# Side-chain replacements in a minibinder against Csm2

The target is the CRISPR system Cms protein Csm2 from Bergeyella zoohelcum.

Target sequence: MSNYNAQKRENFPKGNNAGKSKHNSPKIDFKETYFKTTYQYLNNINEENIELDMIFNAISKFVEIECKSITTTQLRNIYAKIVDCDTVKSLKMLRPNLAYIAAKQKNAKDVVMFLDQLIQDVKDDPKQDVEDNKHLISFKKVMEAIVAYHKFHHNTK

Starting minibinder: MDEELEAMLEELDMLGEELLEALEEAKKSGDPEAIEIFEEALKDYKEFRRILSKELEEARKKEEKKQ

Structure prediction before any mutation:
């Protein structure tokens, strides 16, 4: 198929290099900025060295700074769907729904797309037994903290 | 059981219809970011539908063999 040149469109004559538009801000990488330690917790890496206070402080900062436009109601509706998931597989099946929400609810888009990234990165157990519930449980605790800090910092309906 | 899997598949198919409509709207409005998001969501939807359909088929086969 001829989809090969979509990535080759490099230099167009563009005439906006002199001034920067207000949309020219660099994208904030939420994972790198706020969630490095939390990812270690989610992946059960170096559990002896993980400080829960560091995780919760970073989540609180993420919510305070980056989650201003999303409402607590939007977050709680997503959290309710997550709580109903009993397996990592059912959790990952929420991803198309989150993408739909992100595209339809523009005020929530950036946060919801990051929640999609978190779900994508939750480790799956090759066995179907309950022994891998730790990854799902840890993810649900992270989501609970996000909702709780959102209510604390922003107090939206 | 088959009823739970059937309900999950029905809900997934309703979302799939909404995604197709949303993609068509995004194409008409020329919103390339929305197009990319909905196309990727449709790809995930198709994979999950395939998995659920296979699980439902296997569950029905088990019930038929218990006669």

Every structure and binding outcome described here is a computed prediction, with no experimental measurement of affinity behind it.

## E40S

The mutant E40S leaves predicted binding essentially unchanged. Position 40 lies in the binder's second helix, and in this pose neither the glutamate nor the serine keeps a lasting contact with the target. Removing the negative charge thus neither breaks nor creates an interaction, and the starting design remains the running best.

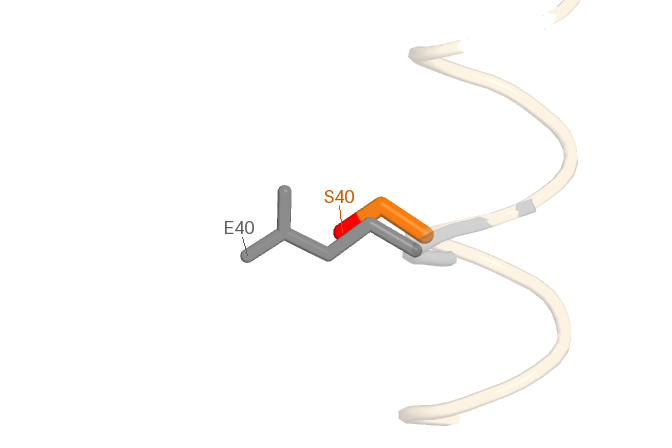
The E40S site, where no target residue is near enough to be drawn; in the close-ups, old side chains are gray, new ones orange and target residues blue. Here and below, any dashes link polar atoms that lie close in one sampled model; the text counts only contacts that most of the models share.

## M8R, A34D, I37F and D44A

With M8R, A34D, I37F and D44A together, the mutant is a far better predicted binder and becomes the running best. On the binder's second helix, I37 meets only the target's A99, whereas the larger F37 spreads across A99, A102, M113 and D116, a partly nonpolar surface suited to an aromatic ring. Binder A34 has no regular partner, but D34 forms a salt bridge with target K109. A44 keeps the contact that D44 makes with target P96, without placing a charge beside the proline ring. On the first helix, M8 grazes target M93, and R8 makes no lasting contact.

The binder also settles differently. Its E18 takes over from E25 in pairing with target K104, its L19 moves from target Y100 to P96 and A99, and its L15 leaves P96. The added packing and charge pairing plausibly contribute, but the gain cannot be assigned to any one replacement.

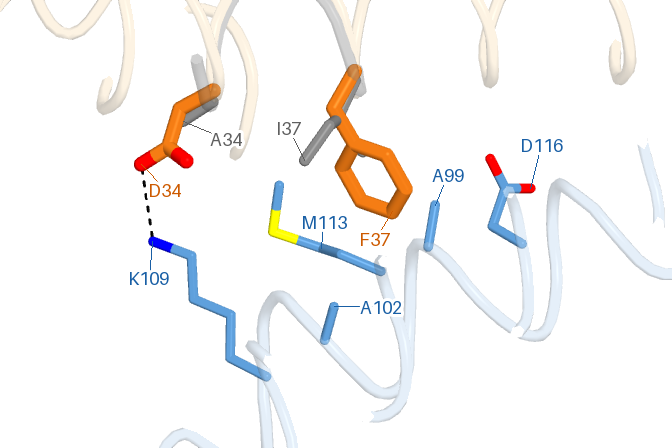
I37F and A34D beside target A99, A102, K109, M113 and D116, with the old binder laid onto the new pose.

## E33L, F37R, E40D and Y45F

Combining E33L, F37R, E40D and Y45F is predicted to diminish binding greatly, and the mutant is dropped. It cannot be placed reliably on the target, so only the former contacts of these second-helix residues are known. Binder E33 pairs with target K27 and lies against M113, F37 covers the patch around A99, E40 brushes R95, and Y45 rests on P96. Leucine cannot keep the salt bridge, and arginine brings a charge to a site held by a nonpolar ring. Either could matter, although the milder replacements are not cleared.

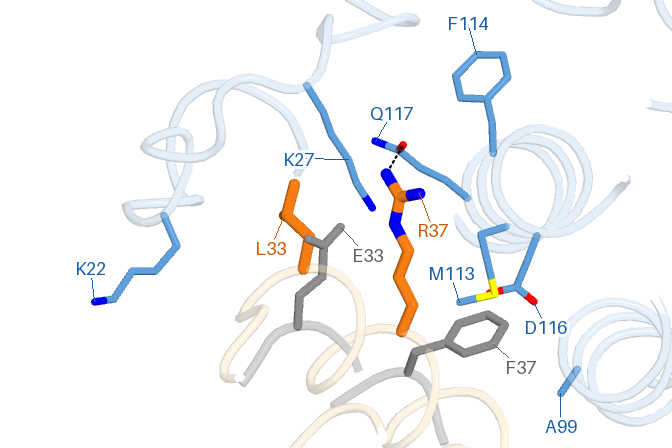
F37R and E33L, with target residues including K27, A99, M113 and D116.

## E40S revisited

Made on the running best, E40S now comes out ahead in the prediction and is carried forward. Binder E40 only skims target R95, while the hydroxyl of S40 forms a hydrogen bond with it. The binder's L12 and L15 also gain contact with target P96, and its A44 moves from P96 to R95.

The same replacement is neutral in the starting design, where position 40 is not engaged. Its value therefore seems to depend on the rearranged pose, which brings R95 within reach of a short polar side chain.

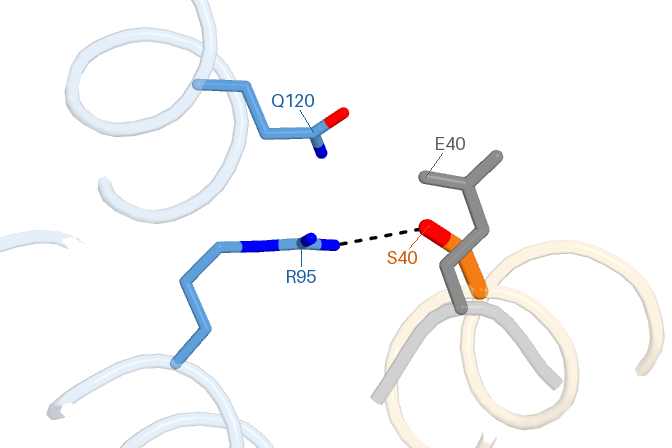
E40S with target R95 and Q120.

## R8K, E33Q, L52I and E55R

The mutant carrying R8K, E33Q, L52I and E55R is level with the running best in predicted binding and is not retained. Binder Q33 stays against target M113 but lacks the salt bridge that E33 makes with K27. I52 meets target M93 as L52 does, a conservative exchange of nonpolar side chains. The faint contacts of binder R8 with target M93 and of binder E55 with target K89 disappear. Unless opposing effects cancel, none of the lost interactions contributes much.

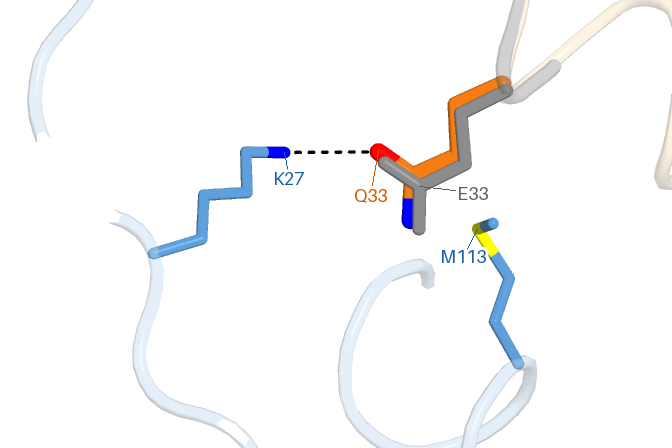
E33Q with target K27 and M113.

## F48T

F48T is predicted to boost binding, and this mutant becomes the running best. On the binder's second helix, F48 touches target K92, M93 and P96, while the smaller T48 meets only M93. Binder I51 gains contact with M93, and binder F38 loses contact with target A99.

A smaller footprint at position 48 does not itself explain the improvement. One possibility is that removing the bulky ring lets this stretch of helix sit more comfortably against M93, with the threonine methyl group preserving some nonpolar contact.

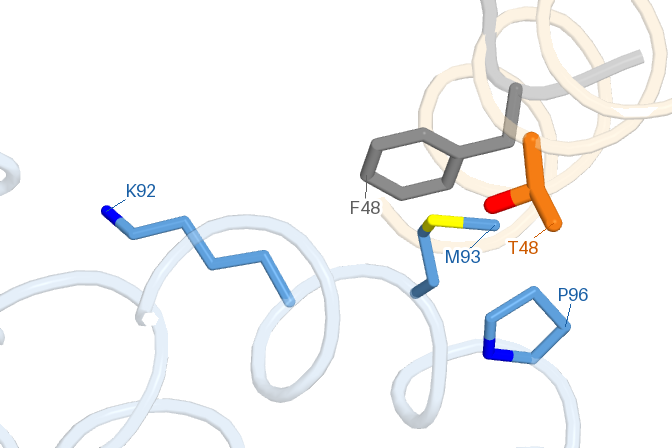
F48T with target K92, M93 and P96.

## A22M, F37Y, F38W and A44I

The predicted effect of A22M, F37Y, F38W and A44I is strongly negative, so the running best stands. No dependable bound arrangement emerges. Before the replacements, binder A22 on the first helix lightly touches target A103. On the second helix, F38 lies against A103, F37 covers the A99 patch, and A44 sits against R95 and P96. Every replacement adds bulk, and the target's small alanines and rigid proline offer little flexibility to absorb it. Crowding is a reasonable inference, though its source is unresolved.

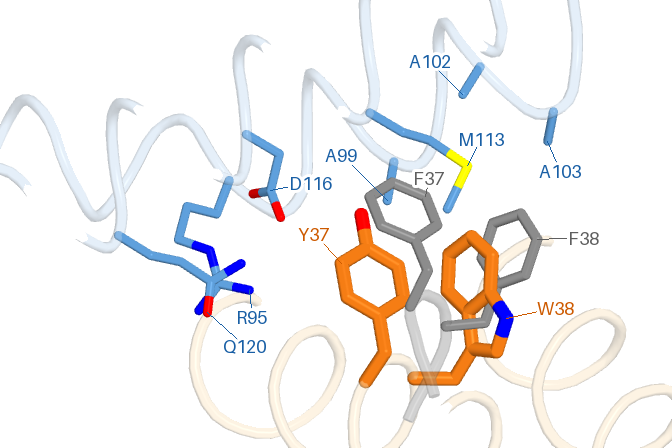
F37Y and F38W, with target residues including A99, A102, A103, M113 and D116.

## L19M, F37G, S40Y and A41W

L19M, F37G, S40Y and A41W yield a much poorer predicted binder, which is discarded. Its position on the target is again uncertain. In the running best, binder L19 contacts target P96 and A99, S40 hydrogen-bonds to R95, and A41 lies at the edge of contact with R95 and A99. Glycine removes the F37 ring altogether and tends to destabilize helices, while tyrosine and tryptophan put large rings where small side chains fit. The mutant may open a gap at one site and crowd the next, but these effects cannot be separated.

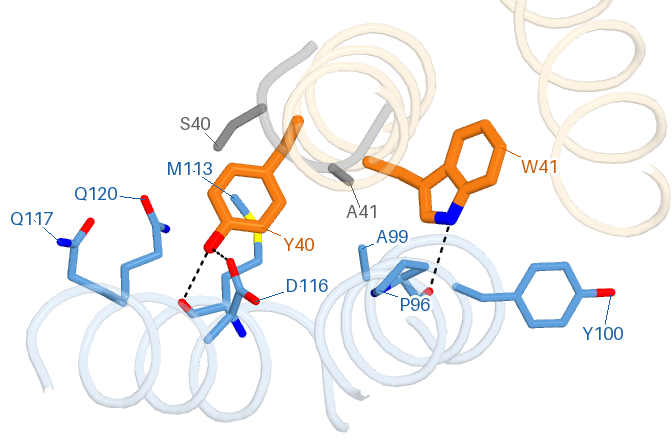
A41W and S40Y, with target residues including P96, A99, Y100, M113 and D116.

## E33I

E33I makes no appreciable difference to predicted binding and is not carried forward. Binder I33 touches target K27, presumably along the hydrocarbon part of the lysine, but gives up the glutamate's salt bridge and its contact with M113. Together with the earlier glutamine mutant, this suggests that position 33 does not need a negative charge. Exposed salt bridges often add little because water competes for both partners.

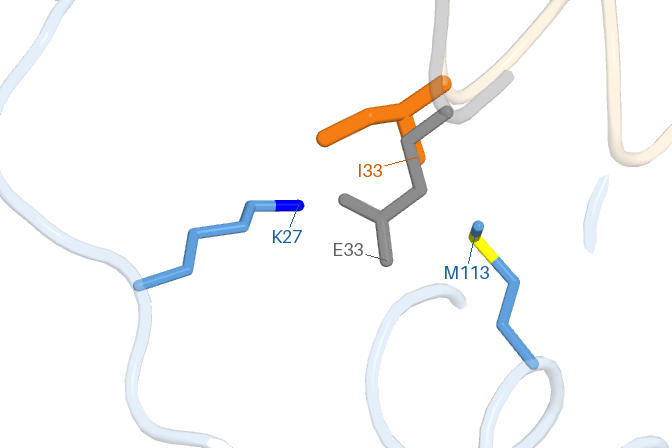
E33I with target K27 and M113.

## L19V

For L19V the prediction is about even, leaving the running best in place. On the binder's first helix, L19 rests against target P96 and A99, which the shorter valine only just reaches. Binder F38 regains contact with A99 and may compensate. Close packing by position 19 appears dispensable, at least with this modest shortening.

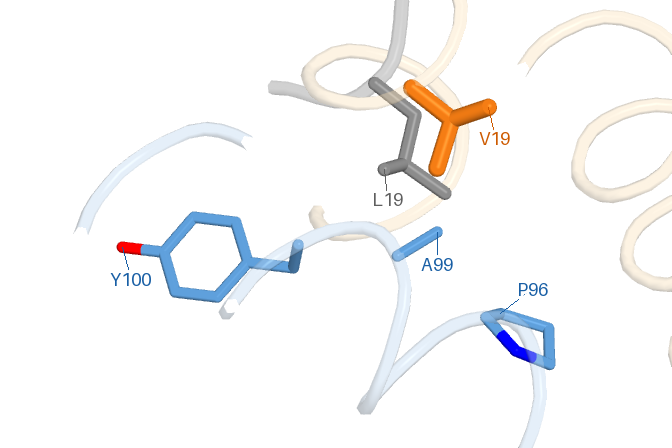
L19V with target P96, A99 and Y100.

## A44G

The mutant A44G falls far behind in the prediction and is set aside. The methyl group of binder A44 fits against target R95 and P96, and glycine retains only a marginal contact with either. The large penalty probably reflects lost close packing, perhaps compounded by glycine's greater backbone flexibility in the middle of the second helix.

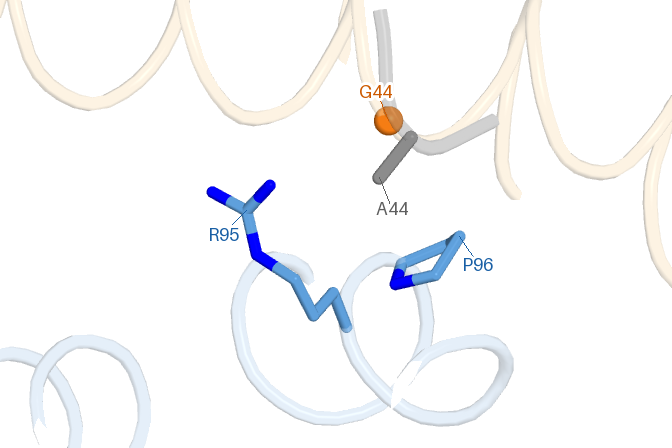
A44G with target R95 and P96.

## F37L

F37L is predicted to diminish binding sharply and is not kept. Binder F37 spans target A99, A102, M113 and D116, whereas the leucine mutant has no trustworthy placement on the target. This single replacement shows that nonpolar character alone is insufficient at position 37. The reach and flat shape of the ring probably matter, consistent with the narrower contact made by isoleucine in the starting design.

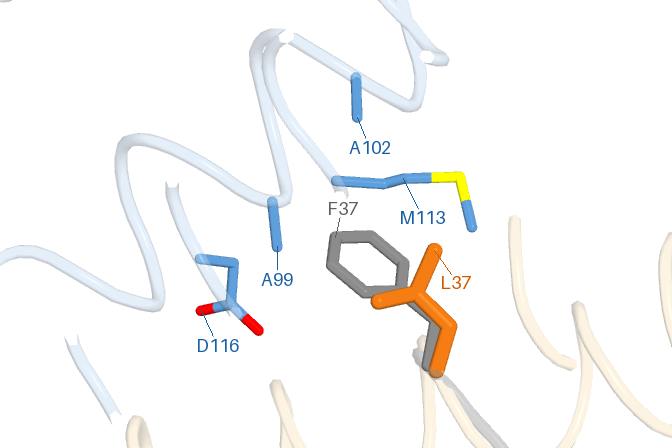
F37L with target A99, A102, M113 and D116, the mutant being laid onto the earlier design's pose.

## S40Y

On its own, S40Y has a strongly negative predicted effect, and serine is retained. The hydrogen bond from binder S40 to target R95 gives way to a glancing contact, and binder A44 also loses its contact with R95. Tyrosine has a hydroxyl too, but holds it much farther from the backbone. In this pose, its ring likely disturbs the close approach of the second helix to the arginine.

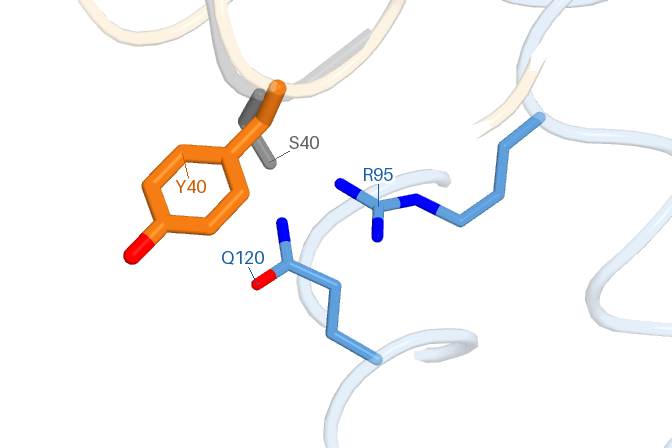
S40Y with target R95 and Q120.

## L12F

With L12F the design is a poorer predicted binder, so leucine stays. Both side chains contact target P96 from the binder's first helix, and binder F38 gains contact with target A99 in the mutant. These contacts do not account for the decline, although the ring may fit less comfortably than leucine.

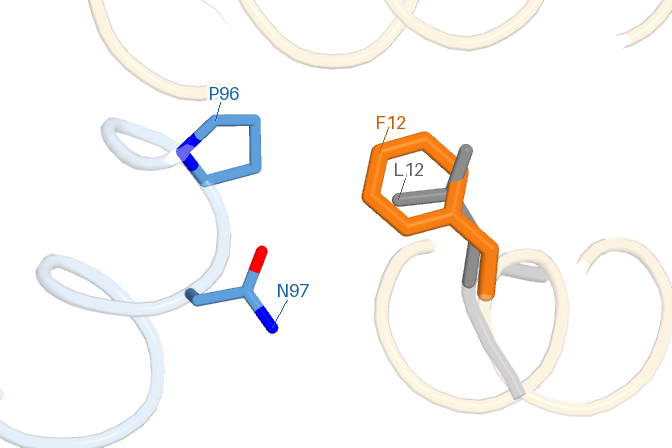
L12F with target P96 and N97, the old binder being laid onto the new pose.

## L15Y

L15Y neither raises nor lowers predicted binding noticeably, and the running best is unchanged. Like the leucine, binder Y15 lies against target P96, N97 and Y100 from the first helix. It adds a hydrogen bond to N97, and binder M14 gains contact with Y100. The site accommodates a ring, but the new bond may only repay the cost of taking its polar groups out of water.

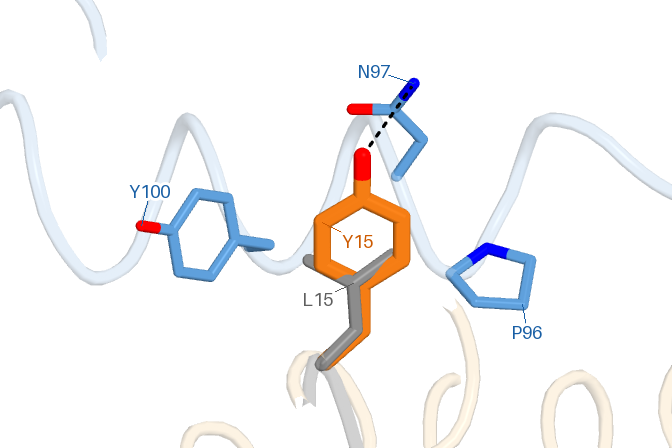
L15Y with target P96, N97 and Y100, the old binder being laid onto the new pose.

## D34H, F37Q, S40Y and L52A

The mutant with D34H, F37Q, S40Y and L52A comes out far behind in the prediction and is not adopted. Binder H34 loses the salt bridge to target K109 and merely grazes A103. Q37 touches A103 instead of the broad patch covered by F37. In an altered pose, Y40 reaches part of that patch, lying against target A99 and M113 and hydrogen-bonding to R95 and D116. Binder A52 still contacts target M93.

Elsewhere, binder E18 exchanges its packing with target Y100 and its salt bridge with K104 for a hydrogen bond to Y100. Binder L19 leaves target P96, R8 meets M93, and E4 approaches the like-charged D86. The tyrosine's new interactions evidently fail to offset the combined losses, for which no single replacement can be blamed.

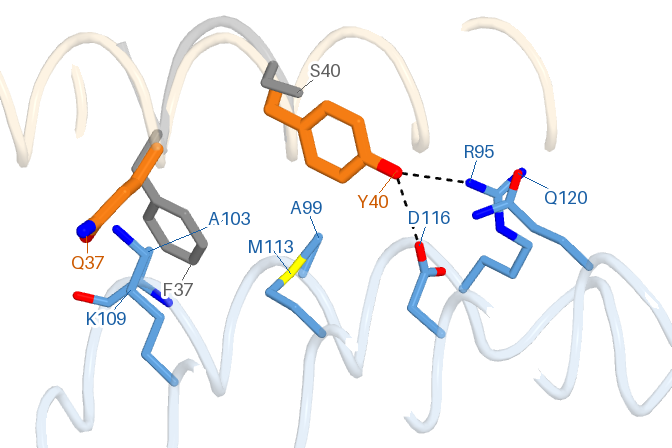
F37Q and S40Y, with target residues including R95, A99, A103, M113 and D116, and the old binder laid onto the new pose.

## The resulting design

The best design overall carries M8R, A34D, I37F, E40S, D44A and F48T. It is a far better predicted binder than the starting design, and its interface is modelled with confidence.

Final sequence: MDEELEARLEELDMLGEELLEALEEAKKSGDPEDIEFFESALKAYKETRRILSKELEEARKKEEKKQ

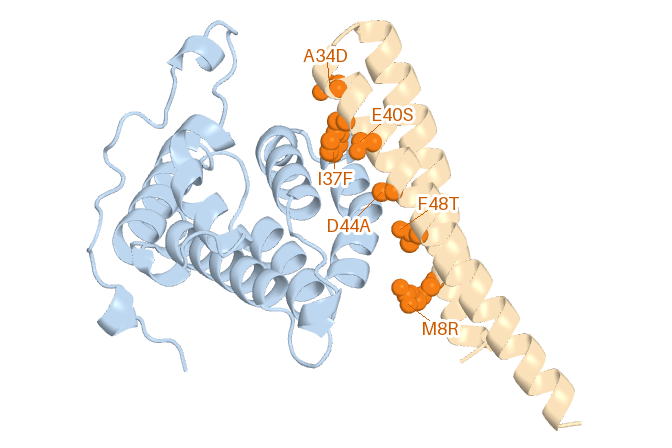
The whole final complex, with the target pale blue, the binder pale orange and side chains that differ from the start shown as orange spheres.

## What Csm2 asks of a binder

The predictions favor a closely fitted second helix on the binder. They call for phenylalanine at 37 over target A99, A102, M113 and D116, serine at 40 to hydrogen-bond with R95, and alanine at 44 against R95 and P96. Threonine is preferred to phenylalanine at 48, where it joins binder I51 and L52 around target M93. Binder F38 and Y45 extend the packing to target A103 and P96, though neither is tested alone.

On the binder's first helix, nonpolar side chains at 12, 15 and 19 surround target P96. Leucine is favored over phenylalanine at 12, while 15 tolerates tyrosine and 19 tolerates valine. Acidic binder residues at 18 and 34 complement target K104 and K109, although their individual contributions are unknown, and the charge at 33 appears optional.

The predictions argue against giving up the phenylalanine at 37, even for leucine, against tyrosine at 40, against glycine at 44, and against enlarging several interface residues at once. They favor side chains sized to this surface over extra bulk or additional contacts alone.